# Reading an antibody interface with a DUF2829 protein

The starting design is an antibody Fv that sets both variable domains against its target, a DUF2829 domain-containing protein from Bacillota.

Target sequence: MNIIEAIKKALQENKAITNPDDLEGGLAFLPTNSDCFGIVLMPTEPILDRKDGISTEVWQAPGRFWNPRAADLLREDWELV

Starting design: VH: EVKLLESGPGLVQPSQTLSLTCTVSGFSLTKYAVSWVRQPPGKGLEWIAAIFKKGGTRYNSALKSRLSINRDTSKSQVFLKMNSLQTEDTAIYFCTRAYLLWDIDYWGPGTMVTVSS VL: DIQMTQSPPSLSASLGDKVTITCQASQDIFILLAWYQQKPGKAPRQLIRYVELTNLGTPSRFSGSGSGRDFSFSISNVASEDIASYYCLQMRSLNTFGAGTKLEIK

Backbone model:
Amino acid sequence: MNIIEAIKKALQENKAITNPDDLEGGLAFLPTNSDCFGIVLMPTEPILDRKDGISTEVWQAPGRFWNPRAADLLREDWELV
Amino acid sequence: EVKLLESGPGLVQPSQTLSLTCTVSGFSLTKYAVSWVRQPPGKGLEWIAAIFKKGGTRYNSALKSRLSINRDTSKSQVFLKMNSLQTEDTAIYFCTRAYLLWDIDYWGPGTMVTVSS
Amino acid sequence: DIQMTQSPPSLSASLGDKVTITCQASQDIFILLAWYQQKPGKAPRQLIRYVELTNLGTPSRFSGSGSGRDFSFSISNVASEDIASYYCLQMRSLNTFGAGTKLEIK
């Protein structure tokens, strides 16, 4: 899907969108119509910090106001997560 | 259609180990997290454990020494074990699905577990 | 761990009232908050996710607002089918529910 089609479907289904490159990097984008949040960057995986057999979650805060590059807007391989 | 269905023993004696099974359909355990949430009678909701799409696990800090969550992805089943049961562990236990990391979007009907002599 | 303080523990409302429920997080959770409705004897269902995004089938009289640590959930034009307990859930890490708010219609 192009980004417009992906965002429309994501808003209808209350889901995030991603593409193969961003999915590999553990990233998805939650569309919102909020002036306060914009499109929100969301991690798709818990980040695990393993120390001496103990796993702890290292949580990175999601980002608001995704700042896309032109290539991000132009790609046609957007899909729902 | 997304479905989750809990099964368990119903009645258990104190100090025993609880074993619960959640059977899921309509989604893959390799693509969504599954969590367990419990609710003592007349009380609120308490998240207790999760297993993520790649098999990582997380536990409620107060309960983690007694908990183990595992899965069999080929059978679409998630298993919860809780050791050293006490009467305060009496609750309805819900199996849930989580979207992305922590967004609980679907719930099973729950199974009642009573811990009594 | 993140604690969620939900207020009030119970509400009594007349049909057509507007009611507001609040949740406060012990630390910044950004917009990672959802609201759940649990009718007696039933499993909870998610009404609102990410503070203000209503799910399919959620009546428009339900709304949410807030960010950071302070969040509100409102029901305008309360109806009899709104008799339920309502819970917030923080979705940043290790899921923590608020203690719940029981809504009764007088």

Numbering runs sequentially along each chain, and antibody residues are marked heavy or light. Heavy Tyr99 hydrogen-bonds to the backbone of target Ala16 and Val81, while heavy Leu101 lies along target Pro43 to Pro46 and Trp59. Light Phe30, Ile31, Leu32 and Tyr50 cover a largely hydrophobic surface that includes target Leu30, Phe37, Val40, Met42 and Pro62.

Every complex here is modelled, and every binding outcome is a prediction rather than a measurement. Each variant is compared with the parent sequence, the best design so far, and only an improvement is carried forward.

## 1. Light Glu52Gln and Ser93Asn

What do light Glu52Gln and Ser93Asn do to affinity for the target?

Prediction: Nothing meaningful; affinity holds steady. Light Glu52 rests against target Phe37, whereas glutamine only grazes target Thr32. Light Asn93 brushes target Trp59, where serine has no steady contact. Neither amide appears to add much.

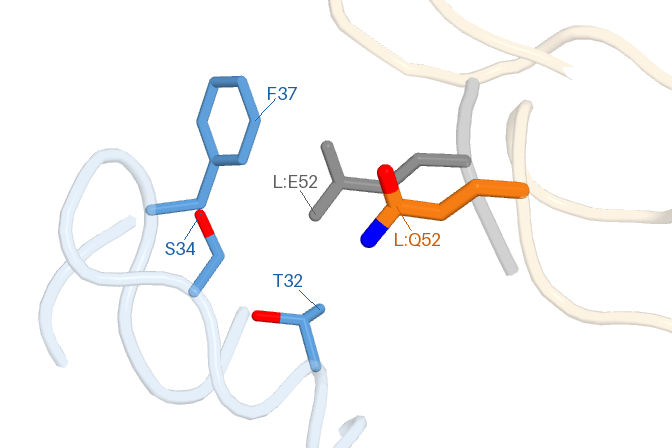
Light Glu52Gln near target Thr32, Ser34 and Phe37, with the old side chain gray, the new one orange and target residues blue. Throughout, dashed lines are the polar contacts of just the one model drawn; the text goes by what most predictions agree on, which may be fewer bonds.

## 2. Heavy Gly56Tyr

What does heavy Gly56Tyr do to binding?

Prediction: It strengthens binding. Glycine makes no lasting contact from this CDR-H2 position, but tyrosine reaches target Pro46, Glu57 and Trp59, while heavy Arg58 moves from Glu57 to Trp59. Burying an aromatic ring against proline and tryptophan plausibly supplies the gain. This variant becomes the parent sequence.

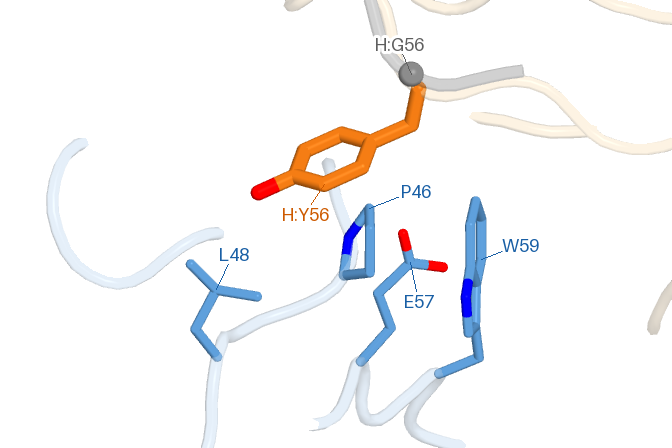
Heavy Gly56Tyr with target Pro46, Leu48, Glu57 and Trp59.

## 3. Light Tyr50Phe

Can you tell whether light Tyr50Phe damages the interface?

Prediction: No, binding likely holds. Either ring in CDR-L2 meets target Leu30 and Met42, so the hydroxyl seems dispensable. A hydrogen bond from heavy Tyr32 to target Lys15 disappears without evident cost.

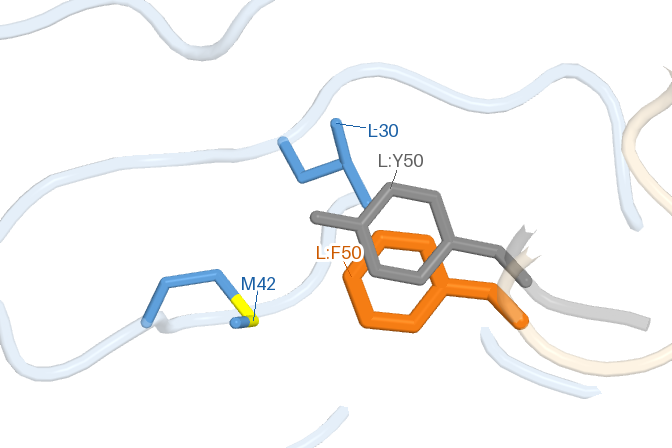
Light Tyr50Phe with target Leu30 and Met42.

## 4. Light Arg49Ser

What does light Arg49Ser do to affinity?

Prediction: Affinity stays about the same. This framework arginine lies against target Asn14 and hydrogen-bonds to its backbone; serine hardly reaches it. The bond from heavy Tyr32 to target Lys15 also goes. These polar contacts may earn little more than they cost in displaced water.

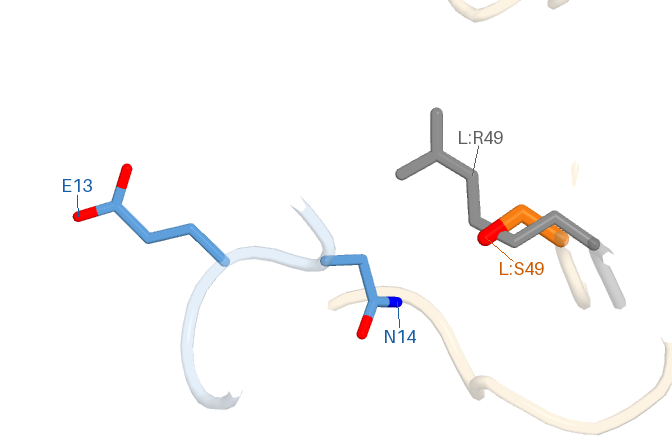
Light Arg49Ser with target Glu13 and Asn14.

## 5. Heavy Tyr56Ser

What does heavy Tyr56Ser do to binding?

Prediction: Nothing notable; binding holds steady. Serine gives up target Pro46 but still touches Trp59 and now hydrogen-bonds to Glu57, which may compensate for the missing ring. Heavy Tyr32 again loses its bond to target Lys15. The parent sequence keeps heavy Tyr56.

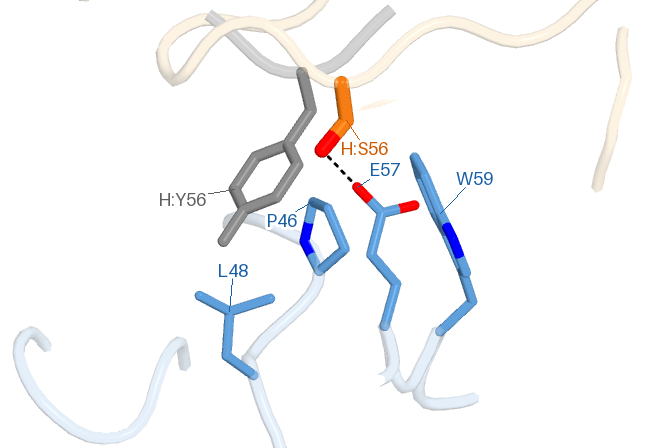
Heavy Tyr56Ser with target Pro46, Leu48, Glu57 and Trp59.

## 6. Heavy Phe52Lys and light Arg49His

Would you say heavy Phe52Lys with light Arg49His damages the interface?

Prediction: Yes, binding likely suffers. In the parent sequence, heavy Phe52 leans on target Trp59 and light Arg49 engages target Asn14. The variant cannot be placed reliably, so its contacts are unknown. A charge replacing a ring beside tryptophan is a reasonable suspect, but it is not tested alone.

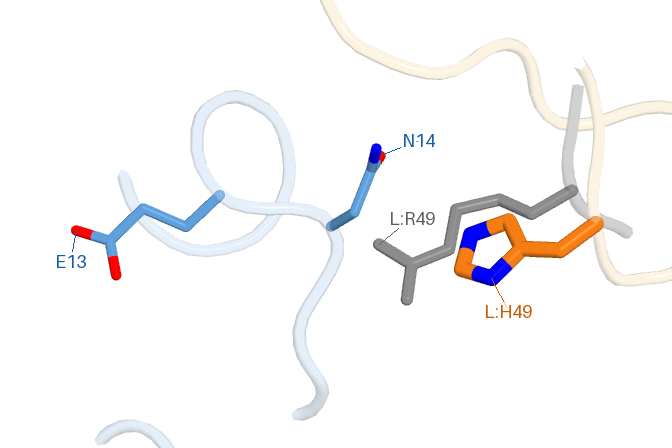
Light Arg49His with target Glu13 and Asn14.

## 7. Heavy Arg58Val and light Ile31Lys

What do heavy Arg58Val and light Ile31Lys do to affinity?

Prediction: They lower it. Heavy Val58 loses arginine's contact with target Trp59, and light Lys31 keeps target Phe37 but drops Val40. The antibody shifts, drawing heavy Phe52 off target Trp59 and heavy Tyr56 off Pro46 and Glu57. Heavy Phe52 and Leu101 pick up target Pro46, apparently too little to repair the hydrophobic fit.

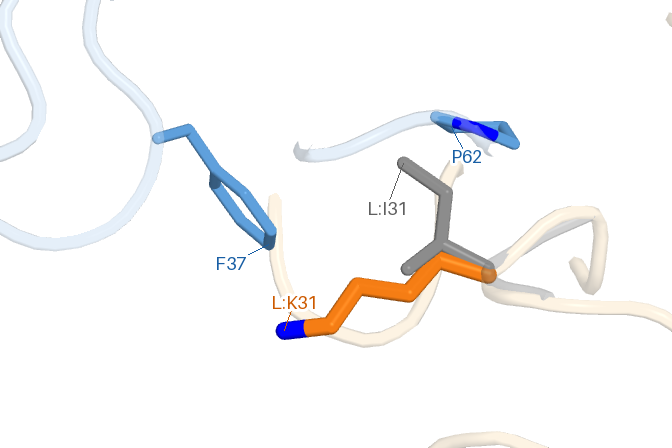
Light Ile31Lys with target Phe37 and Pro62, the old binder overlaid on the new pose.

## 8. Heavy Leu101Thr and light Tyr50Thr

What do heavy Leu101Thr and light Tyr50Thr do to binding?

Prediction: They weaken it. Heavy Leu101 in CDR-H3 spans target Pro43, Thr44, Glu45 and Trp59; threonine retains only Trp59. Light Thr50 loses target Met42 and just skims Leu30. The smaller side chains probably leave nonpolar surface uncovered, despite a new contact between light Ser67 and target Phe37.

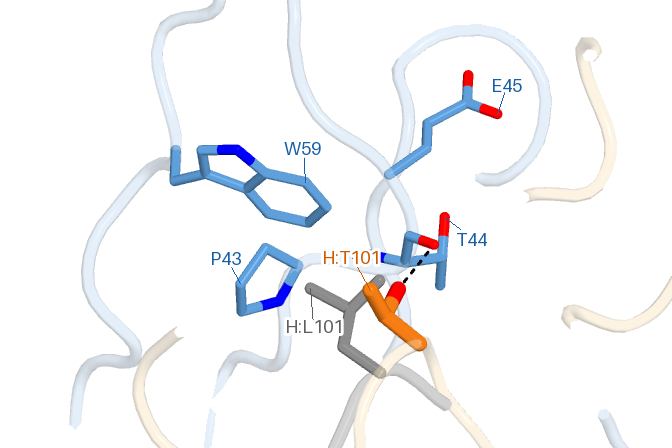
Heavy Leu101Thr with target Pro43, Thr44, Glu45 and Trp59.

## 9. Light Ile31Trp and Leu53Val

Can you tell whether light Ile31Trp and Leu53Val damage the interface?

Prediction: Yes, binding likely suffers. Light Trp31 keeps isoleucine's contacts with target Phe37 and Val40 and adds Arg64, but light Phe30 loses Arg64, suggesting competition within CDR-L1. Light Val53 grazes target Asn14, where leucine has no steady partner, and heavy Tyr32 loses its bond to target Lys15. Neither substitution can be blamed alone.

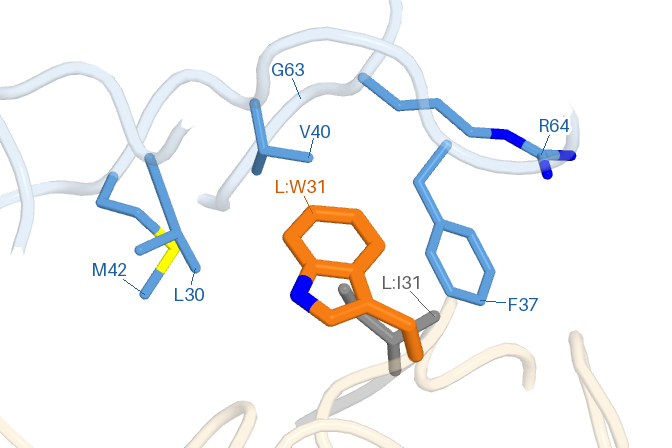
Light Ile31Trp with target residues including Phe37, Val40 and Arg64.

## 10. Light Asp28Trp and Phe30Tyr

What do light Asp28Trp and Phe30Tyr do to affinity?

Prediction: They lower it. Light position 28 makes no steady target contact either way. Light Tyr30 trades phenylalanine's contacts with target Val40 and Arg64 for Ala61, and heavy Leu101 loses target Pro43. The hydroxyl may displace the ring, though the tryptophan could also disturb the loop.

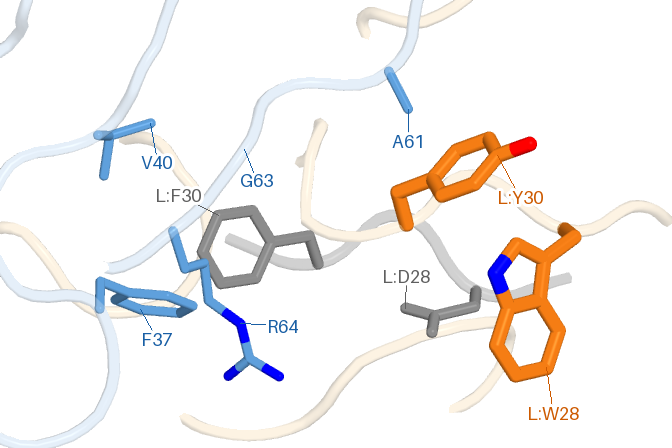
Light Phe30Tyr and Asp28Trp with target Phe37, Val40, Ala61, Gly63 and Arg64.

## 11. Heavy Lys53Ser and Leu101Asp

What do heavy Lys53Ser and Leu101Asp do to binding?

Prediction: They weaken it. Both original side chains touch target Thr44, and the leucine also covers Pro43, Glu45 and Trp59. No trustworthy pose emerges for the variant. Removing a positive charge and adding a negative one near target Glu45 could be unfavorable, as could losing leucine's nonpolar surface.

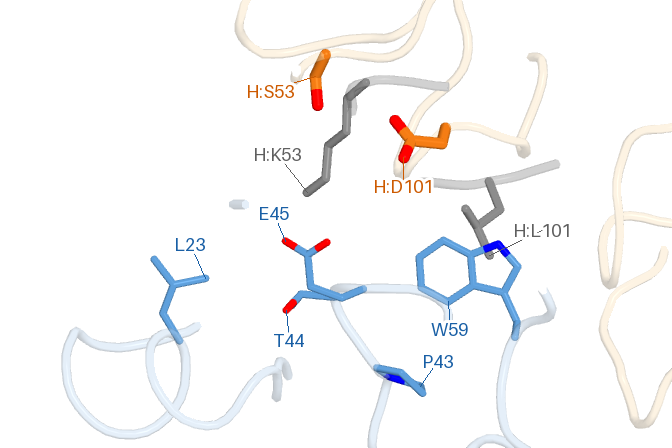
Heavy Leu101Asp and Lys53Ser with target Leu23, Pro43, Thr44, Glu45 and Trp59.

## 12. Light Arg49Tyr and Arg92Tyr

Would you say light Arg49Tyr and Arg92Tyr damage the interface?

Prediction: No, they likely benefit binding. In CDR-L3, light Arg92 only brushes target Gln60 and Ala61, while tyrosine settles against Ala61 and Pro62. Light Tyr49, like arginine, touches and hydrogen-bonds to target Asn14. The added ring contact may outweigh heavy Trp102 leaving target Trp59, but the gain belongs to the pair. Both enter the parent sequence.

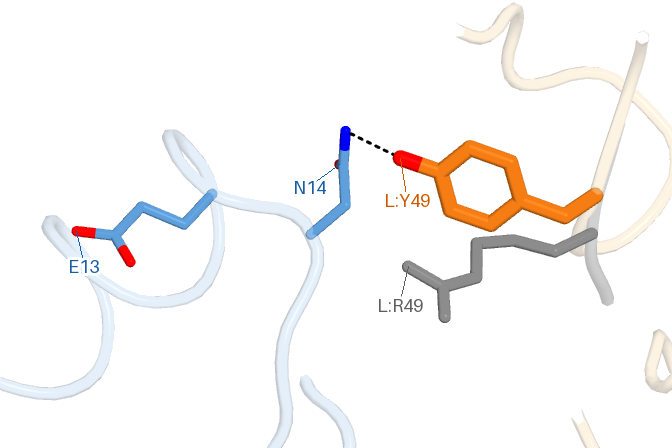
Light Arg49Tyr with target Glu13 and Asn14.

## 13. Light Ile31Thr and Leu32Tyr

What do light Ile31Thr and Leu32Tyr do to affinity?

Prediction: They lower it sharply. Light Ile31 sits against target Phe37, and light Leu32 against target Met42 and Pro62. The variant's placement is too uncertain to read, but added polarity at one position and bulk at the next may spoil a close hydrophobic fit.

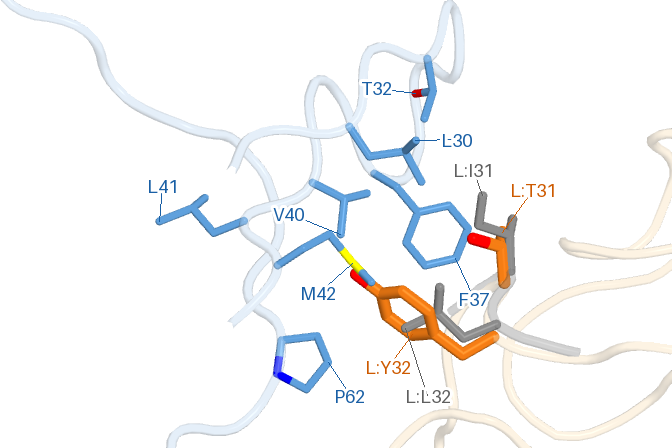
Light Leu32Tyr and Ile31Thr overlaid on the earlier design's pose, with target residues including Phe37, Met42 and Pro62.

## 14. Light Tyr49Lys and Tyr50Phe

What do light Tyr49Lys and Tyr50Phe do to binding?

Prediction: They strengthen it. Light Lys49 stays against target Asn14, moving the hydrogen bond to its backbone, and light Phe50 keeps target Leu30. Heavy Lys53 loses a salt bridge to target Glu45. These contacts do not readily explain the gain, and light Tyr50Phe alone is neutral in variant 3. Both substitutions join the parent sequence.

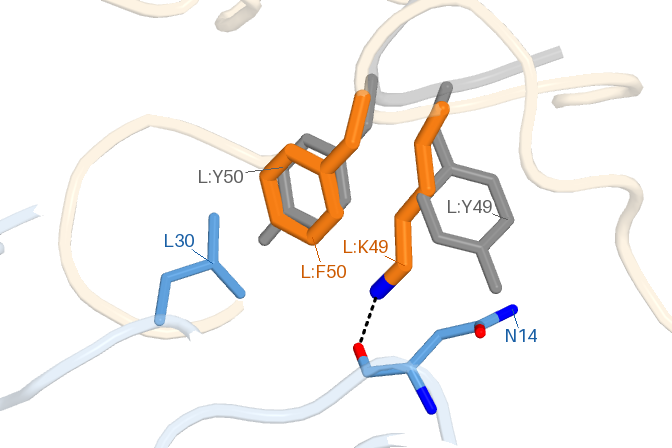
Light Tyr50Phe and Tyr49Lys with target Asn14 and Leu30.

## 15. Heavy Tyr99Leu and light Phe50Pro

Can you tell whether heavy Tyr99Leu with light Phe50Pro damages the interface?

Prediction: Yes, binding likely suffers badly. Heavy Leu99 still touches target Val81 but loses Lys15 and tyrosine's hydrogen bonds to the Ala16 and Val81 backbone. Light Pro50 lets go of target Leu30, and the antibody shifts, rearranging other contacts. Each chain seems to lose a foothold.

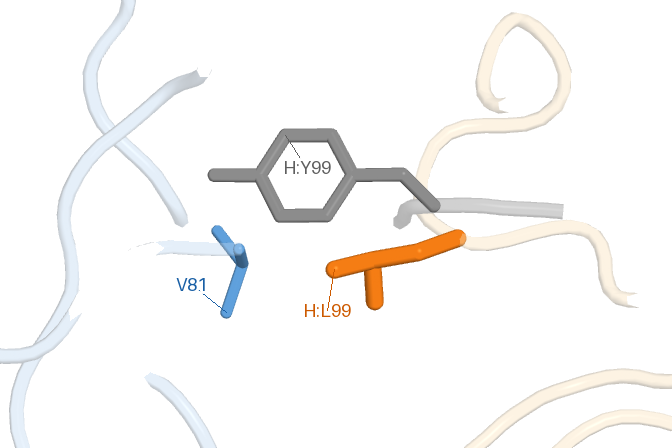
Heavy Tyr99Leu with target Val81, the old binder overlaid on the new pose.

## 16. Heavy Tyr56Val

What does heavy Tyr56Val do to affinity?

Prediction: It lowers it greatly. Tyrosine now spans target Pro46, Leu48, Glu57 and Trp59; valine reaches only Pro46. Size is an incomplete explanation, since serine is tolerated in an earlier parent sequence. Tyrosine and serine both engage target Glu57 and Trp59, while glycine and valine do not, suggesting that those partners matter most.

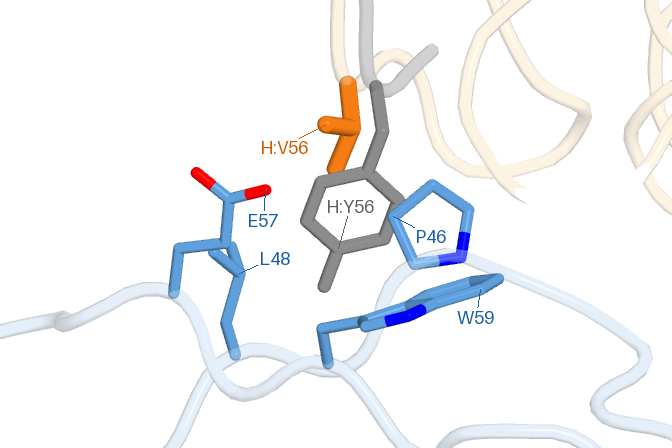
Heavy Tyr56Val with target Pro46, Leu48, Glu57 and Trp59.

## 17. Heavy Tyr99Trp and Leu101Tyr

What do heavy Tyr99Trp and Leu101Tyr do to binding?

Prediction: They weaken it severely. Heavy Trp99 stays against target Lys15 and Val81 but forfeits the backbone hydrogen bonds. Heavy Tyr101 loses target Thr44 and gains a bond to the Gln60 backbone, while heavy Trp102 replaces heavy Tyr56 and Arg58 on target Trp59. Lost anchoring and crowding could both contribute.

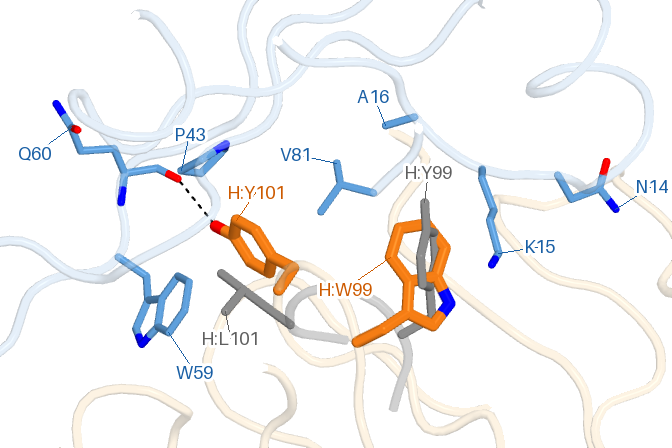
Heavy Leu101Tyr and Tyr99Trp with target residues including Lys15, Ala16, Trp59, Gln60 and Val81.

## 18. Heavy Arg58Leu and Tyr99Asn

Would you say heavy Arg58Leu and Tyr99Asn damage the interface?

Prediction: Yes, binding likely suffers greatly. Heavy Asn99 scarcely reaches target Val81 and, although polar, seems too short to reproduce tyrosine's backbone bonds. Heavy Leu58 loses arginine's contact with target Trp59, and heavy Phe52 and Tyr56 leave it too. New contacts with target Glu45 and Pro46 apparently cannot compensate.

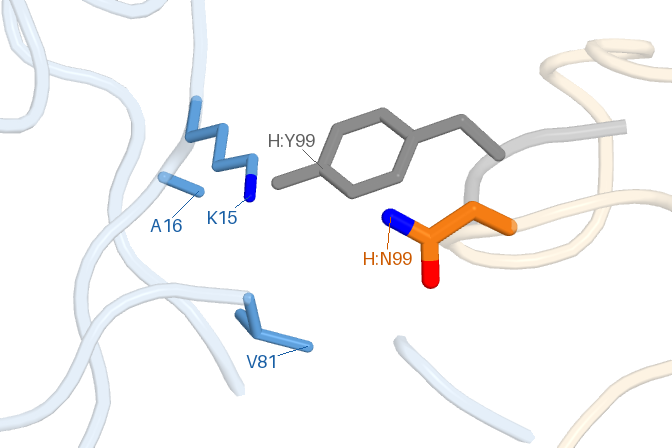
Heavy Tyr99Asn with target Lys15, Ala16 and Val81.

## What this target wants

The best design is variant 14, carrying heavy Gly56Tyr and light Arg49Lys, Tyr50Phe and Arg92Tyr relative to the start. Its predicted binding is far better than the starting design's, with moderate confidence in the modelled interface.

Final design: VH: EVKLLESGPGLVQPSQTLSLTCTVSGFSLTKYAVSWVRQPPGKGLEWIAAIFKKGYTRYNSALKSRLSINRDTSKSQVFLKMNSLQTEDTAIYFCTRAYLLWDIDYWGPGTMVTVSS VL: DIQMTQSPPSLSASLGDKVTITCQASQDIFILLAWYQQKPGKAPRQLIKFVELTNLGTPSRFSGSGSGRDFSFSISNVASEDIASYYCLQMYSLNTFGAGTKLEIK

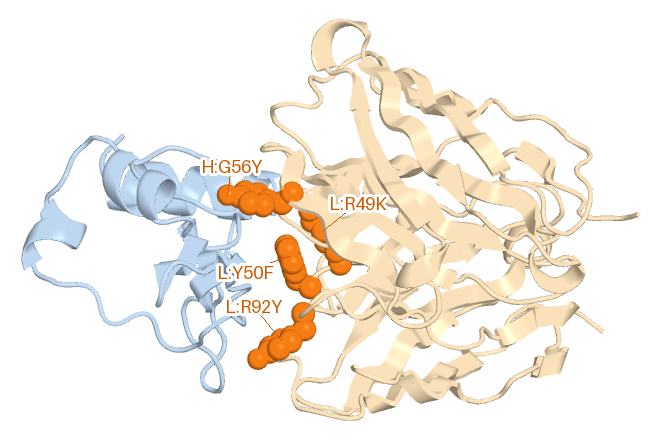
The final complex, with the target pale blue, the binder pale orange and side chains that differ from the start as orange spheres.

On the heavy chain, the predictions favor a residue at 56 that engages target Glu57 and Trp59: tyrosine, or possibly serine, but not glycine or valine. They favor keeping heavy Phe52, Arg58 and Leu101 around that tryptophan, and heavy Tyr99 for its reach to the backbone of target Ala16 and Val81.

On the light chain, they favor hydrophobic Phe30, Ile31 and Leu32 over target Phe37, Met42 and Pro62, an aromatic ring at 50 against target Leu30, and tyrosine at 92 against target Ala61 and Pro62. Light position 49 is more permissive, with lysine in the best combination.

The predictions discourage adding charge or bulk within the existing hydrophobic contacts, shortening the side chains that cover them, and replacing heavy Tyr99. These warnings come from paired substitutions, so each position's share remains an inference.